# Fitting a helical minibinder to the SEA domain of MUA-3

The surface covered by this binder is a patch of β-strands bordered by short helical segments and loops. It belongs to the SEA domain of MUA-3, a transmembrane cell adhesion receptor from Caenorhabditis elegans.

Target sequence: EVQETPFELRVVTRDQRPLMYSTEFGSQKSPSYVEIVELFEKNMARTFGGTSLAPRYVNTKVDYITHPKTKNSSWDQGLLFKYEVQTTKSQSQPIDECELWKQMQASLDRTNGAIGGGSLRVASDTD

Starting sequence of the 63-residue minibinder: SEQQKLNLILLFADTQDPIISEVRKIKKEFGLSPDDARALAHALIDIAHAVLIEEIEKVERAN

Backbone model:
């Protein structure tokens, strides 16, 4: 049995090229959606596999991808991934959102924003 | 125009969050698995996406 914890990340580049929202990312039936979701979920598994939470980590599942809504341009860079991190339940050793977030942030710090050290990079505060 | 298409995309994006929120309520009330809840959410989002695509095509024909 799993616990799901929701998060979001703004992913701004793939292979150092800008990602721009298009209608192809709005439907799970789109090849572009399927490809980038598989990449995101794989790289998130690597993120948690290198942490003390690895024994409790089950999977990452993207709920949807949406426009980052940075209000100044139709060409705002990035894709906003809305996703769930699935972990095993434990009453004696619960995992909360803050702990999951801290592990994700530490991993991103080590890789300079690359999710799991892969080709997808998250937004910085200055983007 | 490109602005009309952006406005439609933003409207679509605004519908995704309420859909997910309602599916989470349904998941809790009816005891759906995570996979079943996600499949329901995707089906509902796909309906809204089809409307988005149709509306964008109308804008493109007008231009």
């Amino acid at each position: 049995e799993v616990q799901e914890t929701p998060f979001e990340l703004r992913v701004v580049t793939r292979d150092q090229r800008p990602l721009m929202y298009s209608t192809e990312f709005g439907s799970q039936k789109s090849p572009s959606y399927v490809e980038i979701v598989e990449l995101f979920e794989k790289n998130m598994a690597r993120t948690f596999g290198g942490t003390s939470l690895a024994p409790r980590y089950v999977n990452t599942k993207v709920d949807y991808i949406t426009h980052p809504k940075t209000k100044n341009s139709s060409w705002d860079q990035g894709l906003l991934f809305k996703y769930e991190v699935q972990t095993t339940k434990s009453q004696s050793q619960p995992i909360d959102e803050c702990e999951l977030w801290k592990q994700m942030q530490a991993s991103l710090d080590r890789t300079n924003g690359a999710i799991g050290g892969g080709s997808l990079r998250v937004a910085s505060d200055t983007d | 125009s490109e602005q009309q298409k952006l406005n439609l995309i933003l409207l679509f994006a605004d519908t995704q969050d309420p859909i997910i929120s309602e599916v989470r309520k349904i998941k809790k009330e009816f005891g759906l698995s995570p996979d079943d809840a996600r499949a329901l959410a995707h089906a509902l989002i796909d309906i809204a996406h089809a409307v988005l695509i149709e509306e964008i095509e109308k804008v493109e024909r007008a231009n």

The target's strands present Y64 among the charged side chains of E4, D63, K82 and E84. Binder helix 1 runs from the region of target Y21 and H67 across these strands, and helix 2 returns toward target residues T23 to K29. All structures and binding outcomes here are computed predictions, and none comes from an assay. Each variant is made from and compared with the parent sequence, the best design up to that point, and mutations always refer to the binder.

## The strands and their borders

Q16G is predicted to weaken binding. In helix 1, Q16 rests against target Y64 and hydrogen-bonds to target T66 and the I65 backbone. Glycine only grazes Y64, and the loss of those polar links probably accounts for the decline.

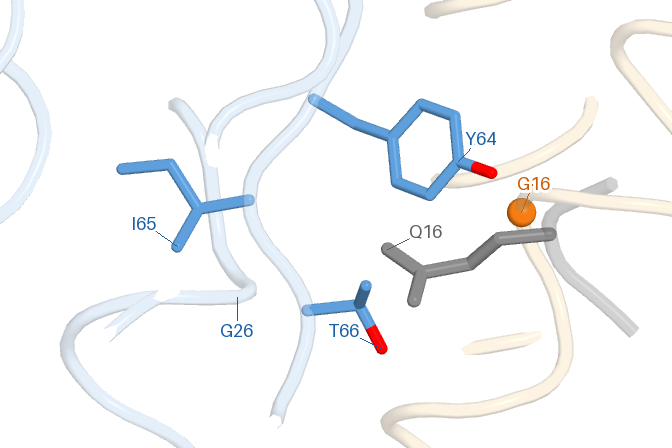
Q16G beside target Y64, I65 and T66, with the old side chain gray, the new residue orange and the target's residues blue. Only one of the repeated predictions is pictured each time, with dashes for its possible hydrogen bonds; a bond that most other predictions lack is treated as absent in the text.

Against the target, A13W makes for a worse binder in the model. The helix 1 alanine lightly brushes target T66, H67 and K69. Tryptophan lies against target Y21, H67 and K69 and hydrogen-bonds to Y21, but binder I9 and L10 lose their respective contacts with Y21 and H67. The large ring seems to gain its place at its neighbors' expense.

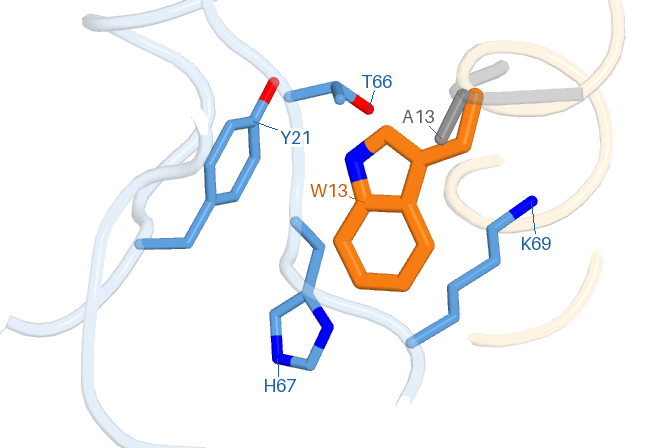
A13W among target Y21, T66, H67 and K69.

The prediction classes the R38K mutant as strongly affinity-reducing. From helix 2, R38 forms salt bridges with target E4 and D63 and leans on target K61. Lysine keeps the charge but merely skims target V62. Arginine's longer reach and broad guanidinium group are probably needed to span the acidic pair.

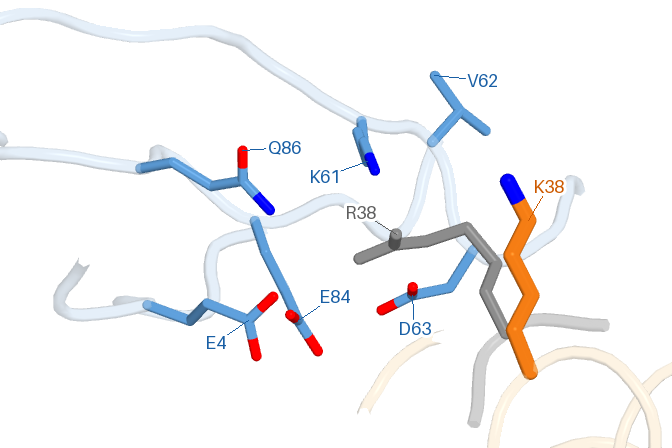
R38K with target E4, K61, V62 and D63.

I47P greatly weakens predicted binding. Binder I47, in helix 2, has no consistent contact with the target, yet the proline variant cannot be placed on the target with any confidence. Proline lacks the amide hydrogen that a helix requires, so the likely damage is to the binder's own fold.

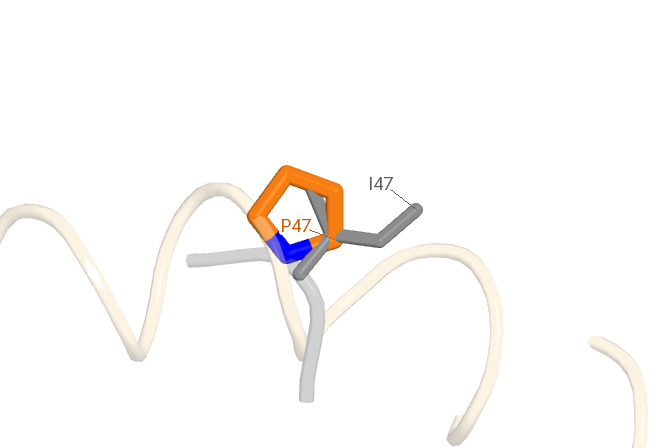
I47P, with the old binder superimposed on the new pose and no target residue near enough to draw.

I20M is expected to make a better binder. Isoleucine at this helix 1 position contacts target Y64, whereas methionine lies against both Y64 and its neighbor D63. The longer, unbranched chain appears to follow the strand surface more fully. M20 enters the parent sequence.

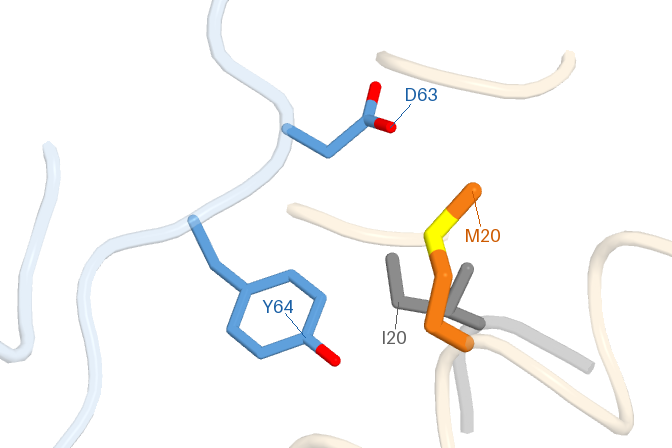
I20M beside target D63 and Y64.

## The T23 to K29 segment and the H67 flank

The D46H mutant is computed to be roughly affinity-neutral and is not kept. In this parent, D46 of helix 2 hydrogen-bonds to S27 and Q28 in a target loop, while histidine makes only glancing contact there. Such bonds may be worth little when water can replace them.

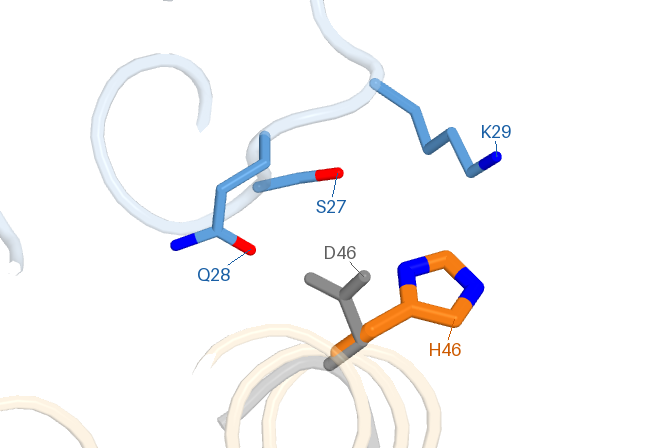
D46H next to target S27, Q28 and K29.

H49N sharply weakens modelled binding. Further along helix 2, H49 hydrogen-bonds to the backbone of target T23 and covers target G26 and S27. Asparagine retains only the G26 contact. A glycine leaves the target's backbone exposed, and a flat ring probably covers it better than a short amide can.

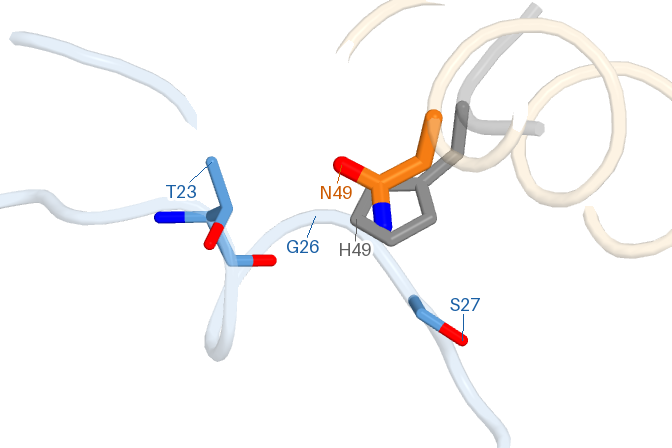
H49N with target T23, G26 and S27.

A13Q makes for a poorer predicted binder. In this parent, the backbone of A13 hydrogen-bonds to target T66. Glutamine trades that bond for contact with target H67, which binder L10 loses. As with tryptophan, added bulk seems to disturb the seating of helix 1.

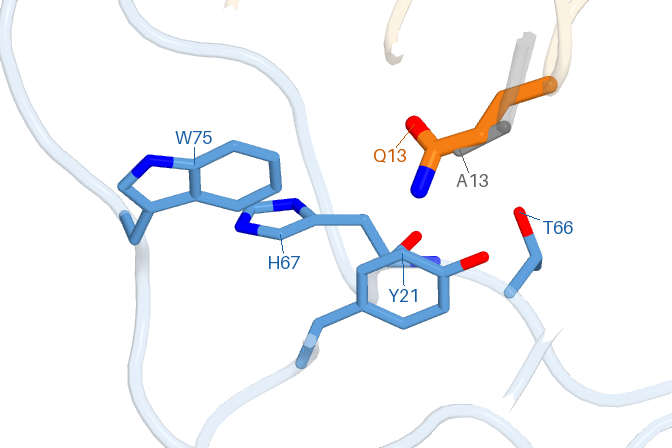
A13Q among target Y21, T66, H67 and W75.

## The acidic patch and the aromatic surfaces

P34K is predicted to be strongly affinity-reducing. Binder P34, at the start of helix 2, sits against target E4. Lysine keeps this contact and adds a salt bridge to E4, but binder K27 loses its own bridge to E4, and binder R24 loses those to target D63 and E84. The extra charge apparently disrupts an established network.

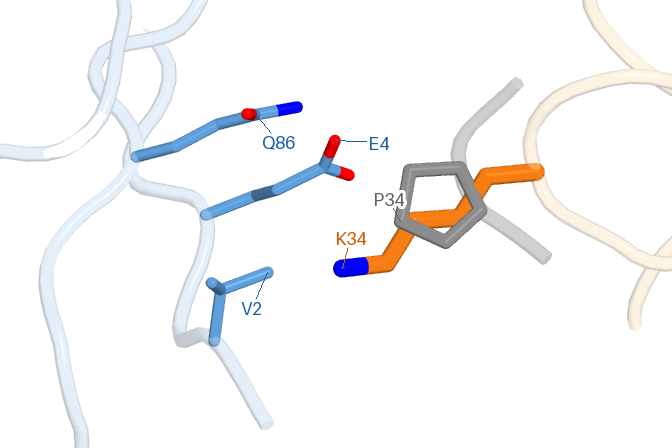
P34K near target V2, E4 and Q86.

M20D severely weakens computed binding. Methionine's packing against target D63 and Y64 gives way to a complex with no reliable arrangement. Aspartate removes nonpolar surface and would put a negative charge beside target D63, and either effect could be responsible.

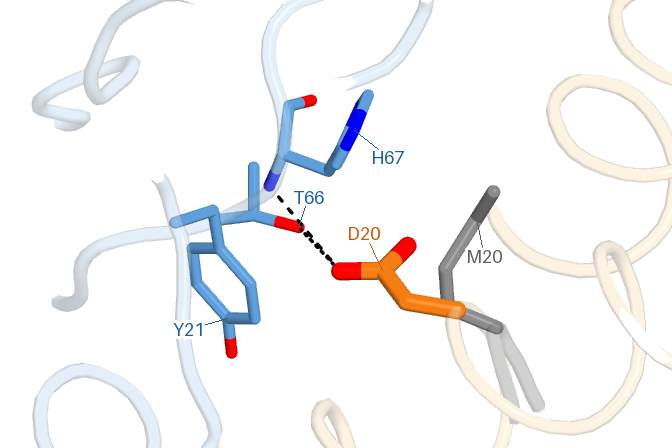
M20D, with the old binder superimposed on the new pose and target Y21, T66 and H67 drawn.

I9Y yields a much worse binder in the prediction. In helix 1, I9 nestles against target Y21, T23 and W75. Tyrosine keeps T23 and W75 but loses Y21, and hydrogen bonds from binder A13, H42 and D46 also disappear. The bulkier ring may shift the way both helices sit.

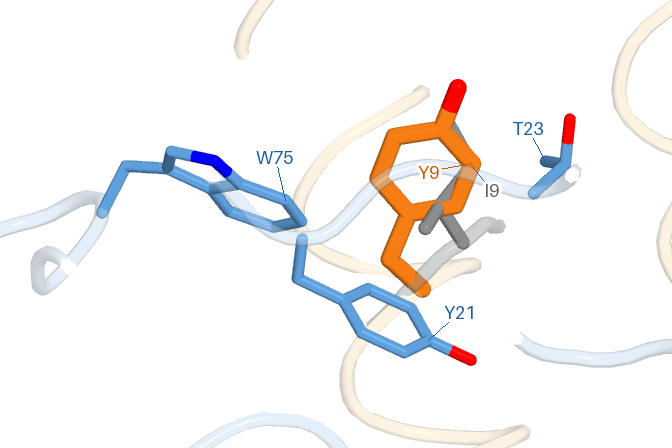
I9Y among target Y21, T23 and W75.

The model classes P34N as about affinity-neutral, so proline stays. Asparagine rests on target E4 as proline does. Binder K27 again loses its bridge to E4, but binder R24 keeps its own bridges, suggesting that the P34K penalty owes more to their loss than to the removal of proline.

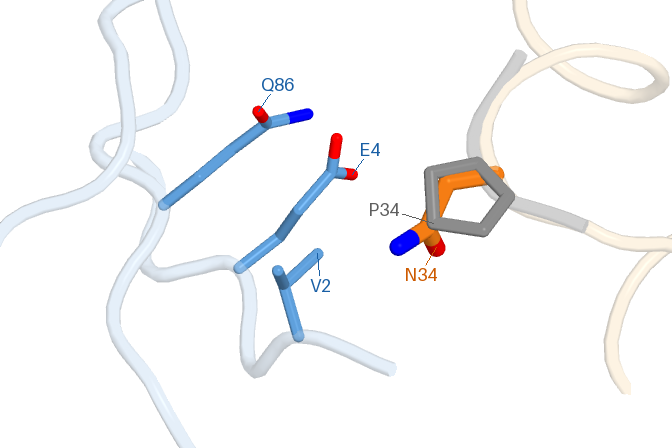
P34N near target V2, E4 and Q86.

I45M slightly improves predicted binding. Both side chains reach from helix 2 to target Y64, and the backbone bond from binder A13 to target T66 is lost, so the contacts do not explain the gain. Flexible methionine may simply fit the ring more comfortably. M45 joins M20 in the parent sequence.

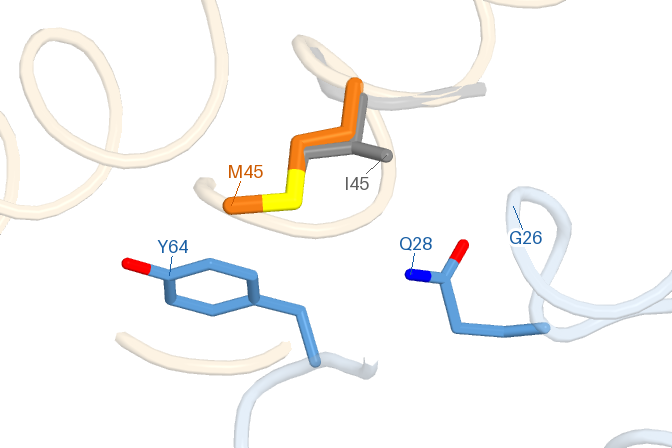
I45M with target G26, Q28 and Y64.

Q16V is expected to make a worse binder. Valine preserves the packing against target Y64 but cannot replace glutamine's hydrogen bonds to target T66 and the I65 backbone. Together with Q16G, this suggests that the position needs a polar tip as well as bulk.

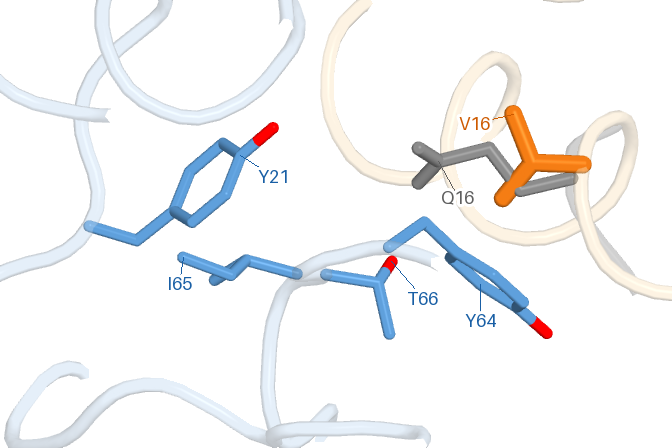
Q16V beside target Y21, Y64, I65 and T66.

## The S27 loop and the neighboring strand

The H49Y mutant is predicted to be essentially affinity-neutral and is not adopted. Tyrosine reproduces histidine's bond to the target T23 backbone and its cover of target G26 and S27, and also leans on T23. This fits the idea that a ring able to donate a hydrogen bond supplies what asparagine lacks.

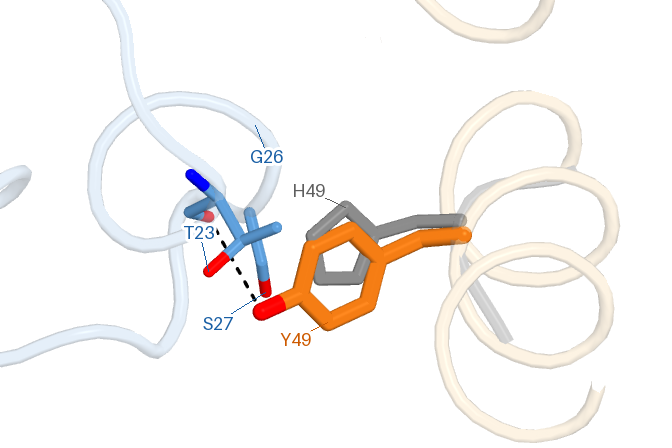
H49Y with target T23, G26 and S27.

D46E improves modelled binding. In the parent carrying M45, aspartate scarcely reaches the target loop. Glutamate hydrogen-bonds to target S27 and the Q28 backbone and lies along S27 and K29. Since the charge is unchanged, the added methylene's reach is the likely benefit. E46 enters the parent sequence, although binder D14 loses its salt bridge with target K69.

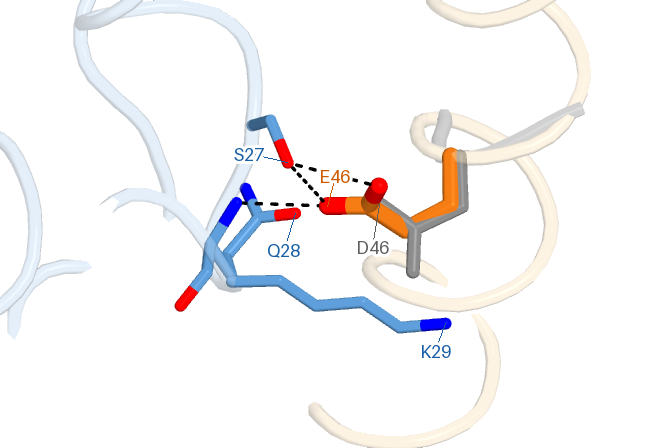
D46E next to target S27, Q28 and K29.

The reversion M45I makes for a worse predicted binder. Either residue contacts target Y64, and with isoleucine, binder A13 and D14 even regain their links to target T66 and K69. The contacts again offer no explanation, but the preference for methionine holds in both backgrounds.

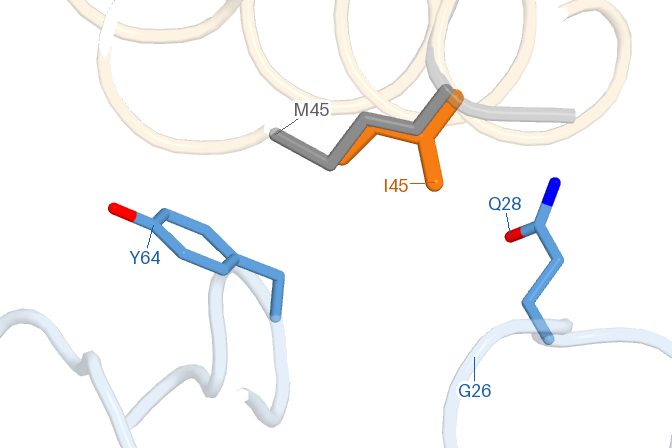
M45I with target G26, Q28 and Y64.

In the parent carrying E46, H49Y is computed to be affinity-reducing. Tyrosine again keeps histidine's contacts with target T23, G26 and S27 and packs against T23. This time binder I53 loses T23 and binder L10 loses target K69, although other contacts form along helix 1. The larger ring may be harder to accommodate once nearby E46 engages the loop, so a mutation tolerated in one parent need not be tolerated in another.

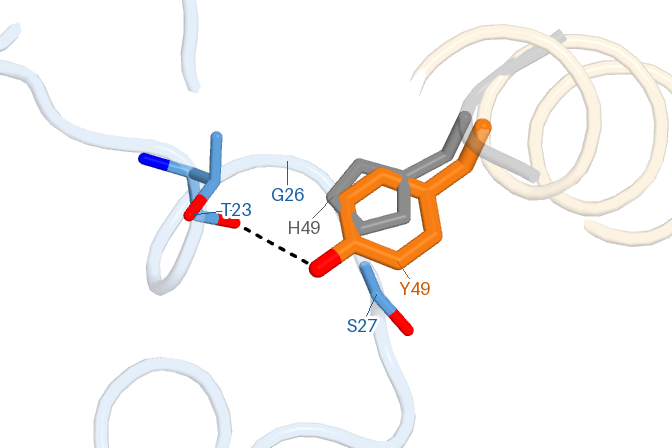
H49Y in the E46 parent, with target T23, G26 and S27.

A13G is predicted to weaken binding. Alanine lightly touches target T66, H67 and T70, whereas glycine grazes only T66. Glycine's low helix propensity may add to the cost of losing the methyl group. With tryptophan and glutamine also disfavored, alanine appears to balance small size with helix stability.

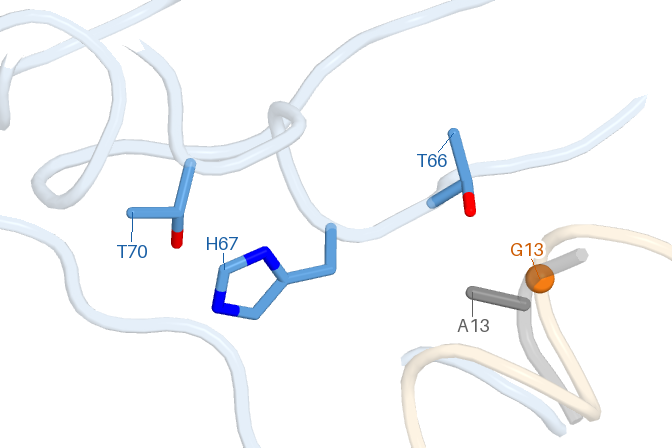
A13G beside target T66, H67 and T70.

## The whole interface

The best design is I20M+I45M+D46E, which is predicted to bind far better than the starting sequence and has a confidently modelled interface.

Final sequence: SEQQKLNLILLFADTQDPIMSEVRKIKKEFGLSPDDARALAHALMEIAHAVLIEEIEKVERAN

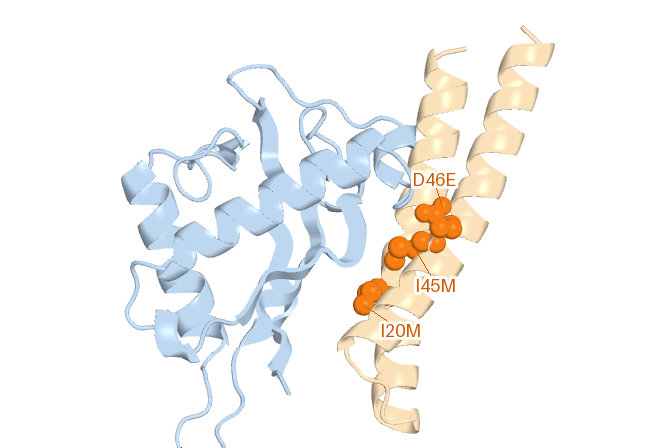
The final complex, with the target pale blue, the binder pale orange and the side chains of I20M+I45M+D46E as orange spheres.

The predictions favor a binder that surrounds target Y64 with flexible nonpolar side chains, namely methionines at positions 20 and 45, while Q16 hydrogen-bonds to the same target strand. At the target's acidic patch they favor arginine at binder position 38, with the salt bridges of binder R24 left intact. Along target T23 to K29, they favor a glutamate at binder position 46, long enough to reach the loop, and a hydrogen-bonding ring at 49, where histidine is more dependable than tyrosine. Helix 1 fares best with isoleucine at 9 and alanine at 13.

The predictions disfavor a bulky ring at binder position 9, larger residues or glycine at 13, loss of the polar side chain at 16, negative charge at 20, lysine at 34 or 38, a short amide at 49, and proline in the body of helix 2. Across this surface, they tend to reward a modest gain in reach that preserves a side chain's chemical character.